The target is a terminase small subunit from Eubacteriales, a member of a protein family known for its role in packaging viral DNA. The site lies along two of its helices and the loop between them, where nonpolar side chains sit among acidic and basic ones.

Target sequence: MLISQVKSEYARLAELASRGHIVDRAYNGMLPEAYYEQALEKAIRDISAGKYDDCISGQQIVEHIANHKTKAQRASDNIEATLHNMEIAEERVAFDPDSKKSQQLIAENERRAEAIPQLIRTMKQAQAQEELDADSPNVIGGGGNGKRL

Starting binder sequence: MSEERRRELKAERRRRARAIIKRFQADLRELARSPAEGGDPSLLDPTHGAIMRRTKRELAALAEEFRRRFA

The two are predicted to dock like this:
Amino acid sequence: MLISQVKSEYARLAELASRGHIVDRAYNGMLPEAYYEQALEKAIRDISAGKYDDCISGQQIVEHIANHKTKAQRASDNIEATLHNMEIAEERVAFDPDSKKSQQLIAENERRAEAIPQLIRTMKQAQAQEELDADSPNVIGGGGNGKRL
Amino acid sequence: MSEERRRELKAERRRRARAIIKRFQADLRELARSPAEGGDPSLLDPTHGAIMRRTKRELAALAEEFRRRFA
């Protein structure tokens, strides 16, 4: 199901590009249709290799590809978002600590904190795999570890 | 107690809670560093547990201190 969603999203982008509604520097002299066909072939390989098993939609996958967001970067972002949400919640608790809402935030932060070790393991596993892929030229590595924007 | 003093005490509590959380965040970021930077993956769970227990103790102690000061 995710592969078919990615196919549909790339077909939509190719149509928009053929009409001149979008232009992308990444085309690099290719016709947009050829670019998106190559992108689809790589996305299918990467999805089959489990590089997007943290995603729930093909649109999400296409957005991550376009923004060069690797699995390790997505895991790091999840850790940072979790820590930020915990900080916001603790500031709210400190403002009105005895309220029912504050007790709910405390319980929610306990669940967030309990999840952190697995988020870190996920990030470290993804980092190690991406380093391994980068050492395997032209076949599997490289495509998902693009430059940060 | 006056409303102004109540606001000052709440602001102090917020500053101290934020400091505890910033230290917690810094310790977790250090724990998340890659093994290539010298991190020991076998220490992930014990070190995280120690950070969590310290942070919970500090926040609980802060809450108790201010519960008494607001009484």

The starting design is a 71-residue minibinder with two helices at the interface. Its first helix runs past target Pro97, Glu90, Met86 and Leu83 towards Ile120, while its second meets the target between Ala113 and Arg121. Structures and outcomes are computed, not measured, with each effect judged by how a prediction model rates the interface. Every mutation is made in the binder, and every variant is compared with the running best, initially the starting design.

## Trial 1: Leu31 to Lys

Changing Leu31 to Lys in the first helix gives a poorer predicted binder, and the starting design stays. Leucine rests against target Ile120, whereas the lysine variant cannot be placed reliably on the target. A charged group is probably ill suited to this nonpolar contact.

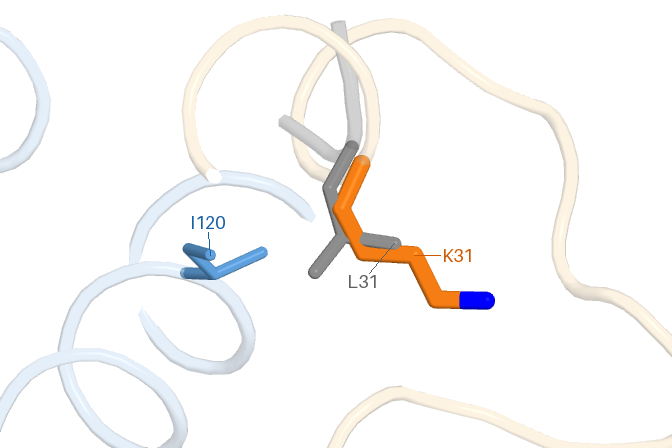
Leu31 to Lys beside target Ile120, with the old side chain in gray, the new one in orange and the target in blue. The close-ups each come from a single predicted structure, whose polar contacts are dashed; the discussion ignores those that don't recur across predictions.

## Trial 2: Ala32 to Met

Ala32 to Met, one residue along, scores below the running best and is discarded. Alanine also lies against target Ile120, and with methionine the binding arrangement becomes uncertain. Both are nonpolar, which suggests a lack of room for the longer side chain.

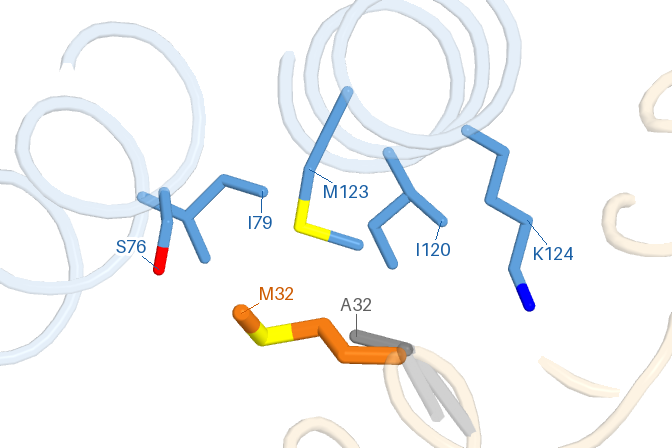
Ala32 to Met among target Ile79, Ile120, Met123 and Lys124.

## Trial 3: Pro41 to Glu

Pro41 to Glu, early in the second helix, is predicted to be advantageous and is carried forward. Proline has no consistent target contact, and glutamate only grazes target Arg121. Elsewhere, binder Ala32 gains a backbone hydrogen bond to target Lys124, and binder Lys56 a salt bridge to target Glu110. The acid may suit its basic neighbourhood, or removing proline may let the backbone settle.

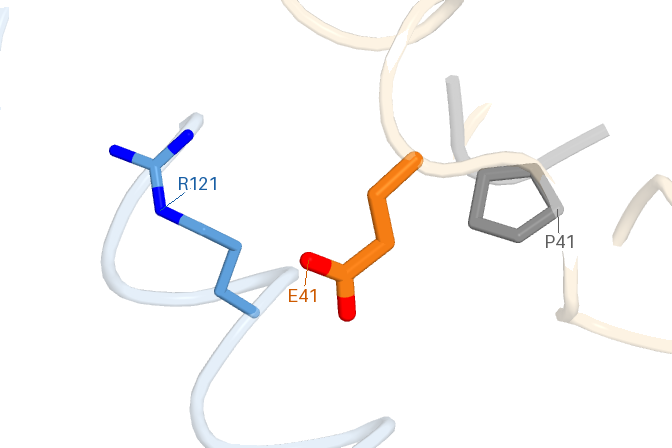
Pro41 to Glu near target Arg121.

## Trial 4: Ile21 to Tyr and Pro35 to Gln

Combining Ile21 to Tyr with Pro35 to Gln, both in the first helix, gives a far better predicted binder, which becomes the running best. Isoleucine contacts target Glu87 and Glu90; the broader tyrosine covers Glu90 and Val93. Proline scarcely reaches target Lys124, whereas glutamine hydrogen-bonds to it and lies against both it and Ile120.

The binder also shifts, gaining a salt bridge from its Arg13 to target Asp98 while losing those from its Arg18 and Lys22 to target Glu87. The trial cannot divide the credit between the mutations.

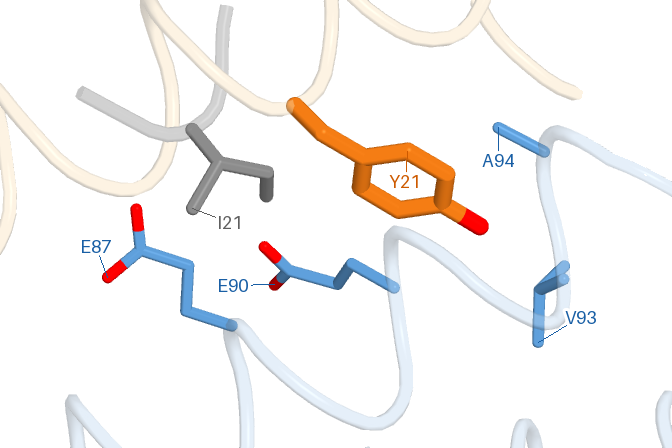
Ile21 to Tyr with target Glu87, Glu90, Val93 and Ala94.

## Trial 5: Gln35 to Trp

Gln35 to Trp scores level with the running best, so glutamine stays. Tryptophan keeps contact with target Ile120 and Lys124 but gives up the hydrogen bond to the lysine. Its large nonpolar face may compensate, as may a new salt bridge between binder Glu41 and target Arg121.

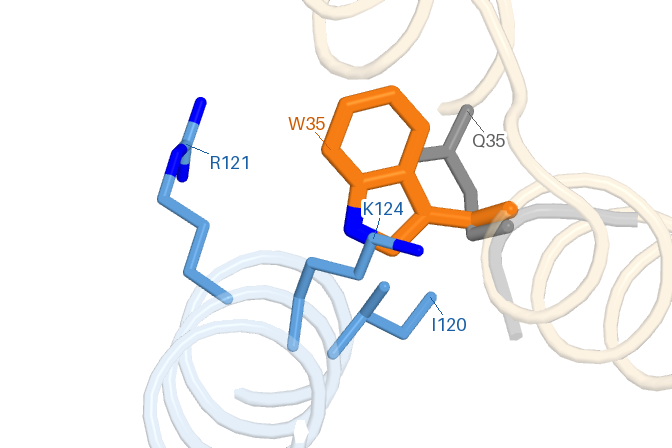
Gln35 to Trp with target Ile120, Arg121 and Lys124.

## Trial 6: Phe24 to Tyr

Phe24 to Tyr, in the first helix, outperforms the running best in silico and is kept. Phenylalanine sits against target Met86, and tyrosine preserves that contact while also reaching Glu90. A ring tipped with a hydroxyl plausibly suits this boundary between nonpolar and charged surface.

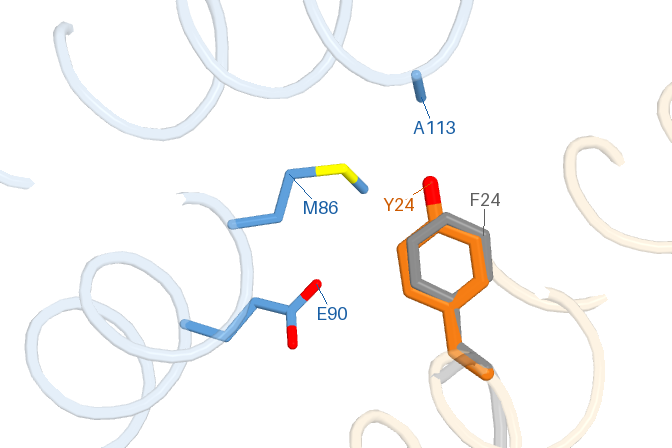
Phe24 to Tyr with target Met86, Glu90 and Ala113.

## Trial 7: Leu28 to Met

With Leu28 to Met, a helical turn further on, the design is predicted to bind much more weakly, and leucine is retained. Both side chains touch target Leu83, so the local contact does not explain the drop. Further away, binder Arg13, Ala17 and Tyr21 lose their respective contacts with target Asp98, Ala94 and Val93, although other contacts form. The unbranched methionine may seat the whole helix differently.

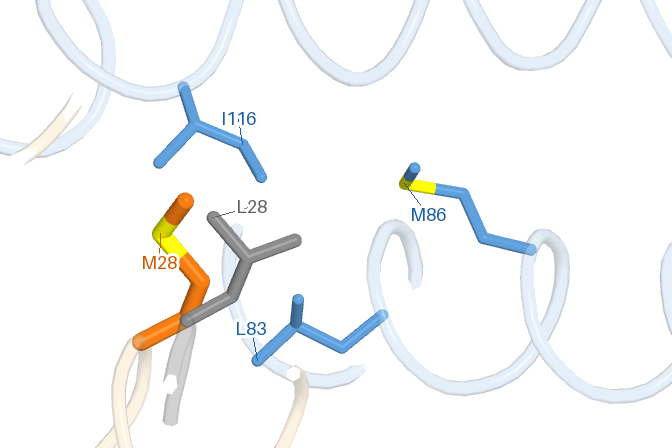
Leu28 to Met among target Leu83, Met86 and Ile116.

## Trial 8: Gln25 to Met

Gln25 to Met, also in the first helix, is predicted to be tolerated, without a gain that would carry it forward. Glutamine hydrogen-bonds to target Glu90 and the backbone of Leu83. Methionine cannot reproduce those bonds but fits against target Leu83, Met86, Glu87 and Glu90, apparently an even exchange of polar bonding for wider packing.

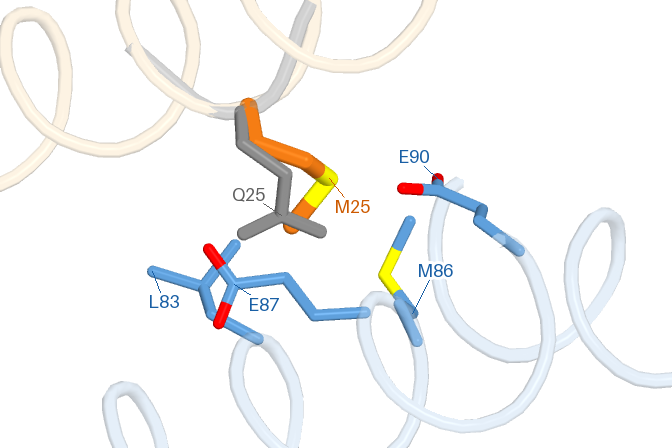
Gln25 to Met with target Leu83, Met86, Glu87 and Glu90.

## Trial 9: Arg13 to His and Tyr21 to Glu

Arg13 to His together with Tyr21 to Glu scores far below the running best, and neither is kept. Before the change, arginine contacts Pro97 and pairs with Asp98 in the target loop, while tyrosine covers target Glu90, Val93 and Ala94. Afterwards, no dependable complex is predicted. Placing an acid beside target Glu90 is a plausible cause, although the shorter, mostly neutral histidine may contribute.

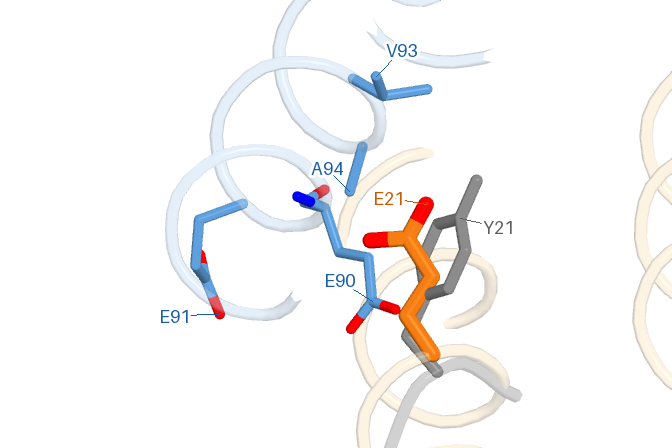
Tyr21 to Glu, overlaid on the earlier design's pose, with target Glu90, Glu91, Val93 and Ala94.

## Trial 10: Tyr21 to Phe

Tyr21 to Phe leaves predicted binding essentially unchanged, and tyrosine remains. Phenylalanine meets the same target residues, Glu90, Val93 and Ala94. The ring therefore seems to do the work here, with little help from the hydroxyl.

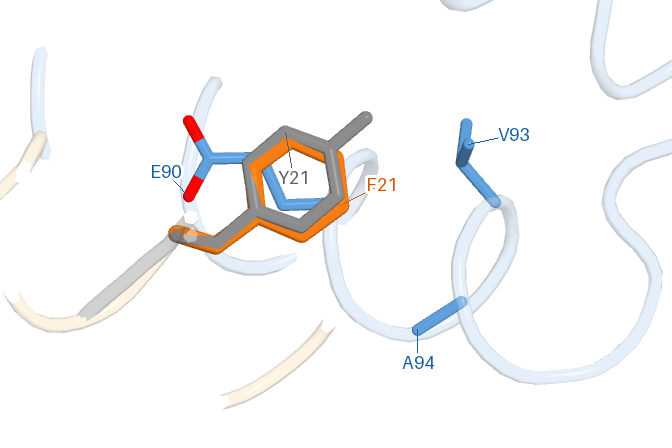
Tyr21 to Phe with target Glu90, Val93 and Ala94.

## Trial 11: Tyr21 to His

Tyr21 to His underperforms in silico and is set aside. Histidine retains contact with target Glu90 but not Val93 or Ala94, and binder Ala17 also parts from target Ala94. A smaller, more polar ring appears less able than tyrosine or phenylalanine to cover this nonpolar patch.

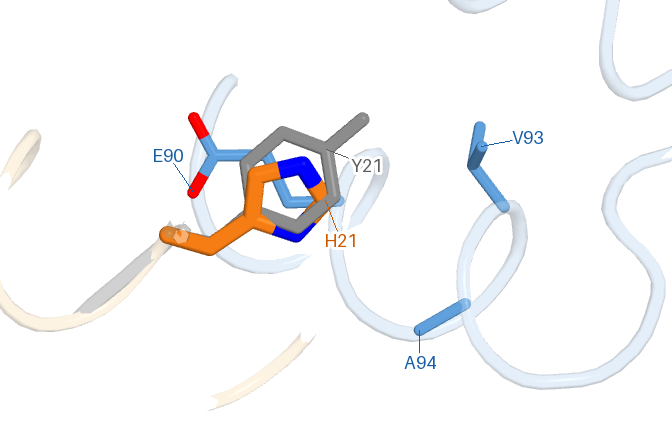
Tyr21 to His with target Glu90, Val93 and Ala94.

## Trial 12: Gly38 to Glu

Gly38 to Glu, in the loop joining the binder's helices, is predicted to be severely damaging, so glycine stays. Glycine makes only glancing contact with target Lys124, yet the variant has no reliable placement. The contacts do not account for this; the turn may require backbone angles that glycine adopts more easily than glutamate.

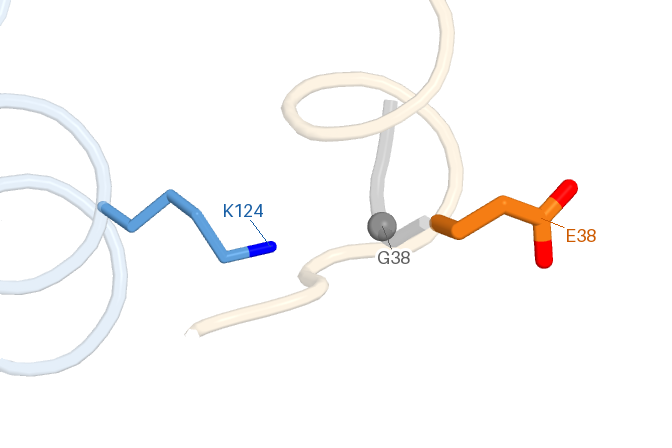
Gly38 to Glu, overlaid on the earlier design's pose, near target Lys124.

## Trial 13: His48 to Leu

His48 to Leu, in the second helix, scores about the same as the running best and is not adopted. Leucine keeps histidine's contact with target Pro117 but loses its hydrogen bond to the backbone of Ala113. That bond is perhaps dispensable, or offset by new salt bridges from binder Glu41 to target Arg121 and Lys124.

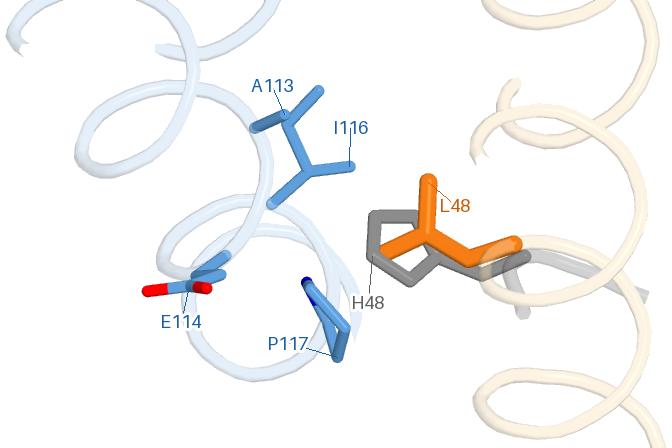
His48 to Leu with target Ala113, Glu114, Ile116 and Pro117.

## Trial 14: Leu44 to Phe

Leu44 to Phe, a turn earlier, yields a much poorer predicted binder and is rejected. Leucine nestles against target Pro117 and Ile120, while the phenylalanine variant finds no well-defined position. The rigid ring is probably too bulky for this space.

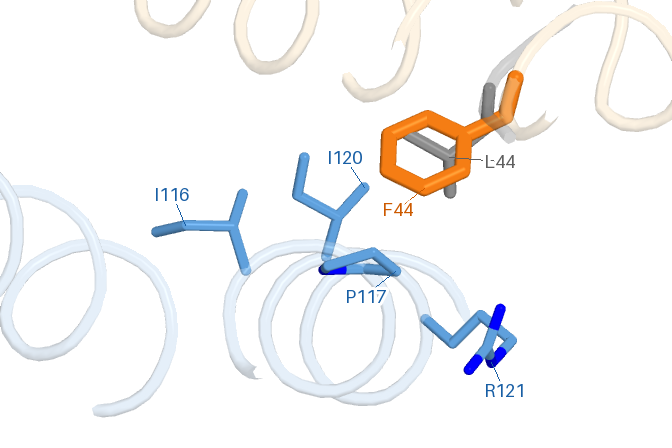
Leu44 to Phe among target Ile116, Pro117, Ile120 and Arg121.

## Trial 15: Arg13 to Pro and Leu44 to Val

The variant carrying Arg13 to Pro and Leu44 to Val is predicted to bind more weakly, leaving the running best in place. Proline loses arginine's contacts with target Pro97 and Asp98, whereas valine still touches target Pro117 and Ile120. Binder Ala17 and Tyr21 also lose contacts, consistent with proline distorting the first helix, but a cost from the shorter valine cannot be excluded.

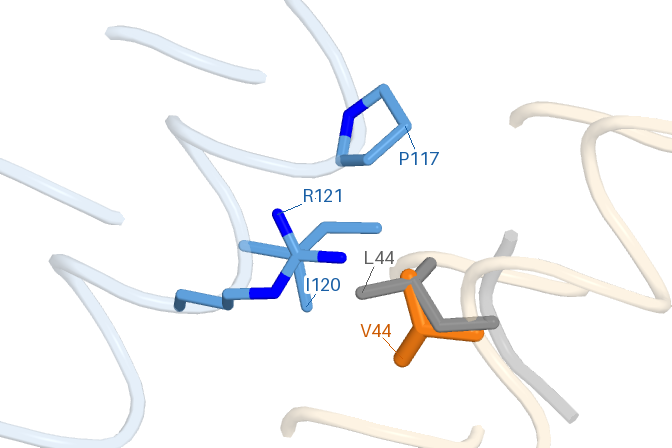
Leu44 to Val with target Pro117, Ile120 and Arg121.

## Trial 16: Gln35 to Asp and Lys56 to Asp

Gln35 to Asp with Lys56 to Asp underperforms by a wide margin in silico, and both are dropped. Binder Asp35 still touches target Lys124 but lacks glutamine's hydrogen bonds to it and its contact with Ile120. In the second helix, Lys56 brushes target Glu110, while Asp56 has no lasting partner. Shorter reach at position 35 and charge repulsion at position 56 could each contribute.

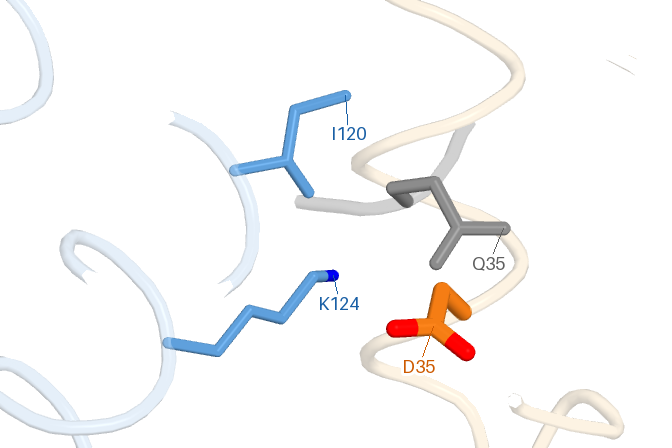
Gln35 to Asp with target Ile120 and Lys124.

## Trial 17: Gln25 to Glu

Gln25 to Glu is predicted to be neutral, so glutamine is retained. Glutamate still lies against target Glu87 and Glu90, and its modelled hydrogen bond is to the backbone of Glu87 instead of Leu83. Such close like charges would ordinarily repel, and the contacts do not explain the absence of a penalty.

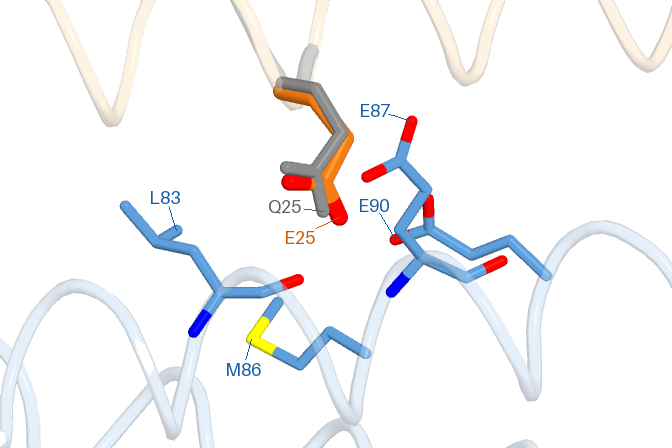
Gln25 to Glu with target Leu83, Met86, Glu87 and Glu90.

## Trial 18: Arg13 to Lys

Arg13 to Lys scores on a par with the running best, which stands. Lysine keeps the positive charge but only skims target Pro97 and forms no salt bridge with Asp98. Arginine's pairing at this edge of the site thus appears to add little.

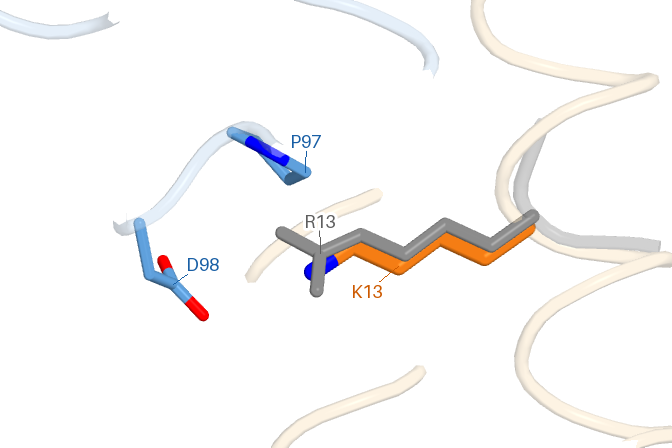
Arg13 to Lys near target Pro97 and Asp98.

## The best design and the target's preferences

The overall best is the design from trial 6, a far better predicted binder than the start, with a confidently modelled interface. It carries Ile21 to Tyr, Phe24 to Tyr, Pro35 to Gln and Pro41 to Glu.

Final binder sequence: MSEERRRELKAERRRRARAIYKRYQADLRELARSQAEGGDESLLDPTHGAIMRRTKRELAALAEEFRRRFA

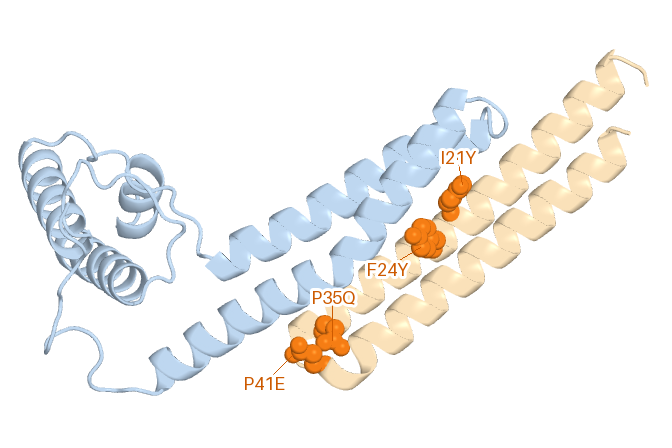
The final complex, with the target in pale blue, the binder in pale orange and the side chains that differ from the start as orange spheres.

The predictions favor a binder whose first helix presents aromatic rings around target Glu90: tyrosine or phenylalanine at position 21 to cover target Val93 and Ala94, and tyrosine at 24 against target Met86. Over target Leu83, Pro117 and Ile120, they favor nonpolar residues of closely matched shape, with leucine at binder positions 28, 31 and 44 and alanine at 32. Near target Arg121 and Lys124, they prefer glutamate at 41, glycine at 38, and a side chain at 35 long enough to reach target Ile120, such as glutamine or tryptophan.

Binder positions 13, 25 and 48 appear more permissive, each giving up a polar bond without predicted cost. The changes to avoid are lysine at 31, methionine at 28, extra bulk at 32 or 44, a small polar ring at 21 and glutamate at 38. Acids at 21, 35 and 56, proline or histidine at 13, and valine at 44 are also suspect, although the predictions against them come only from paired mutations.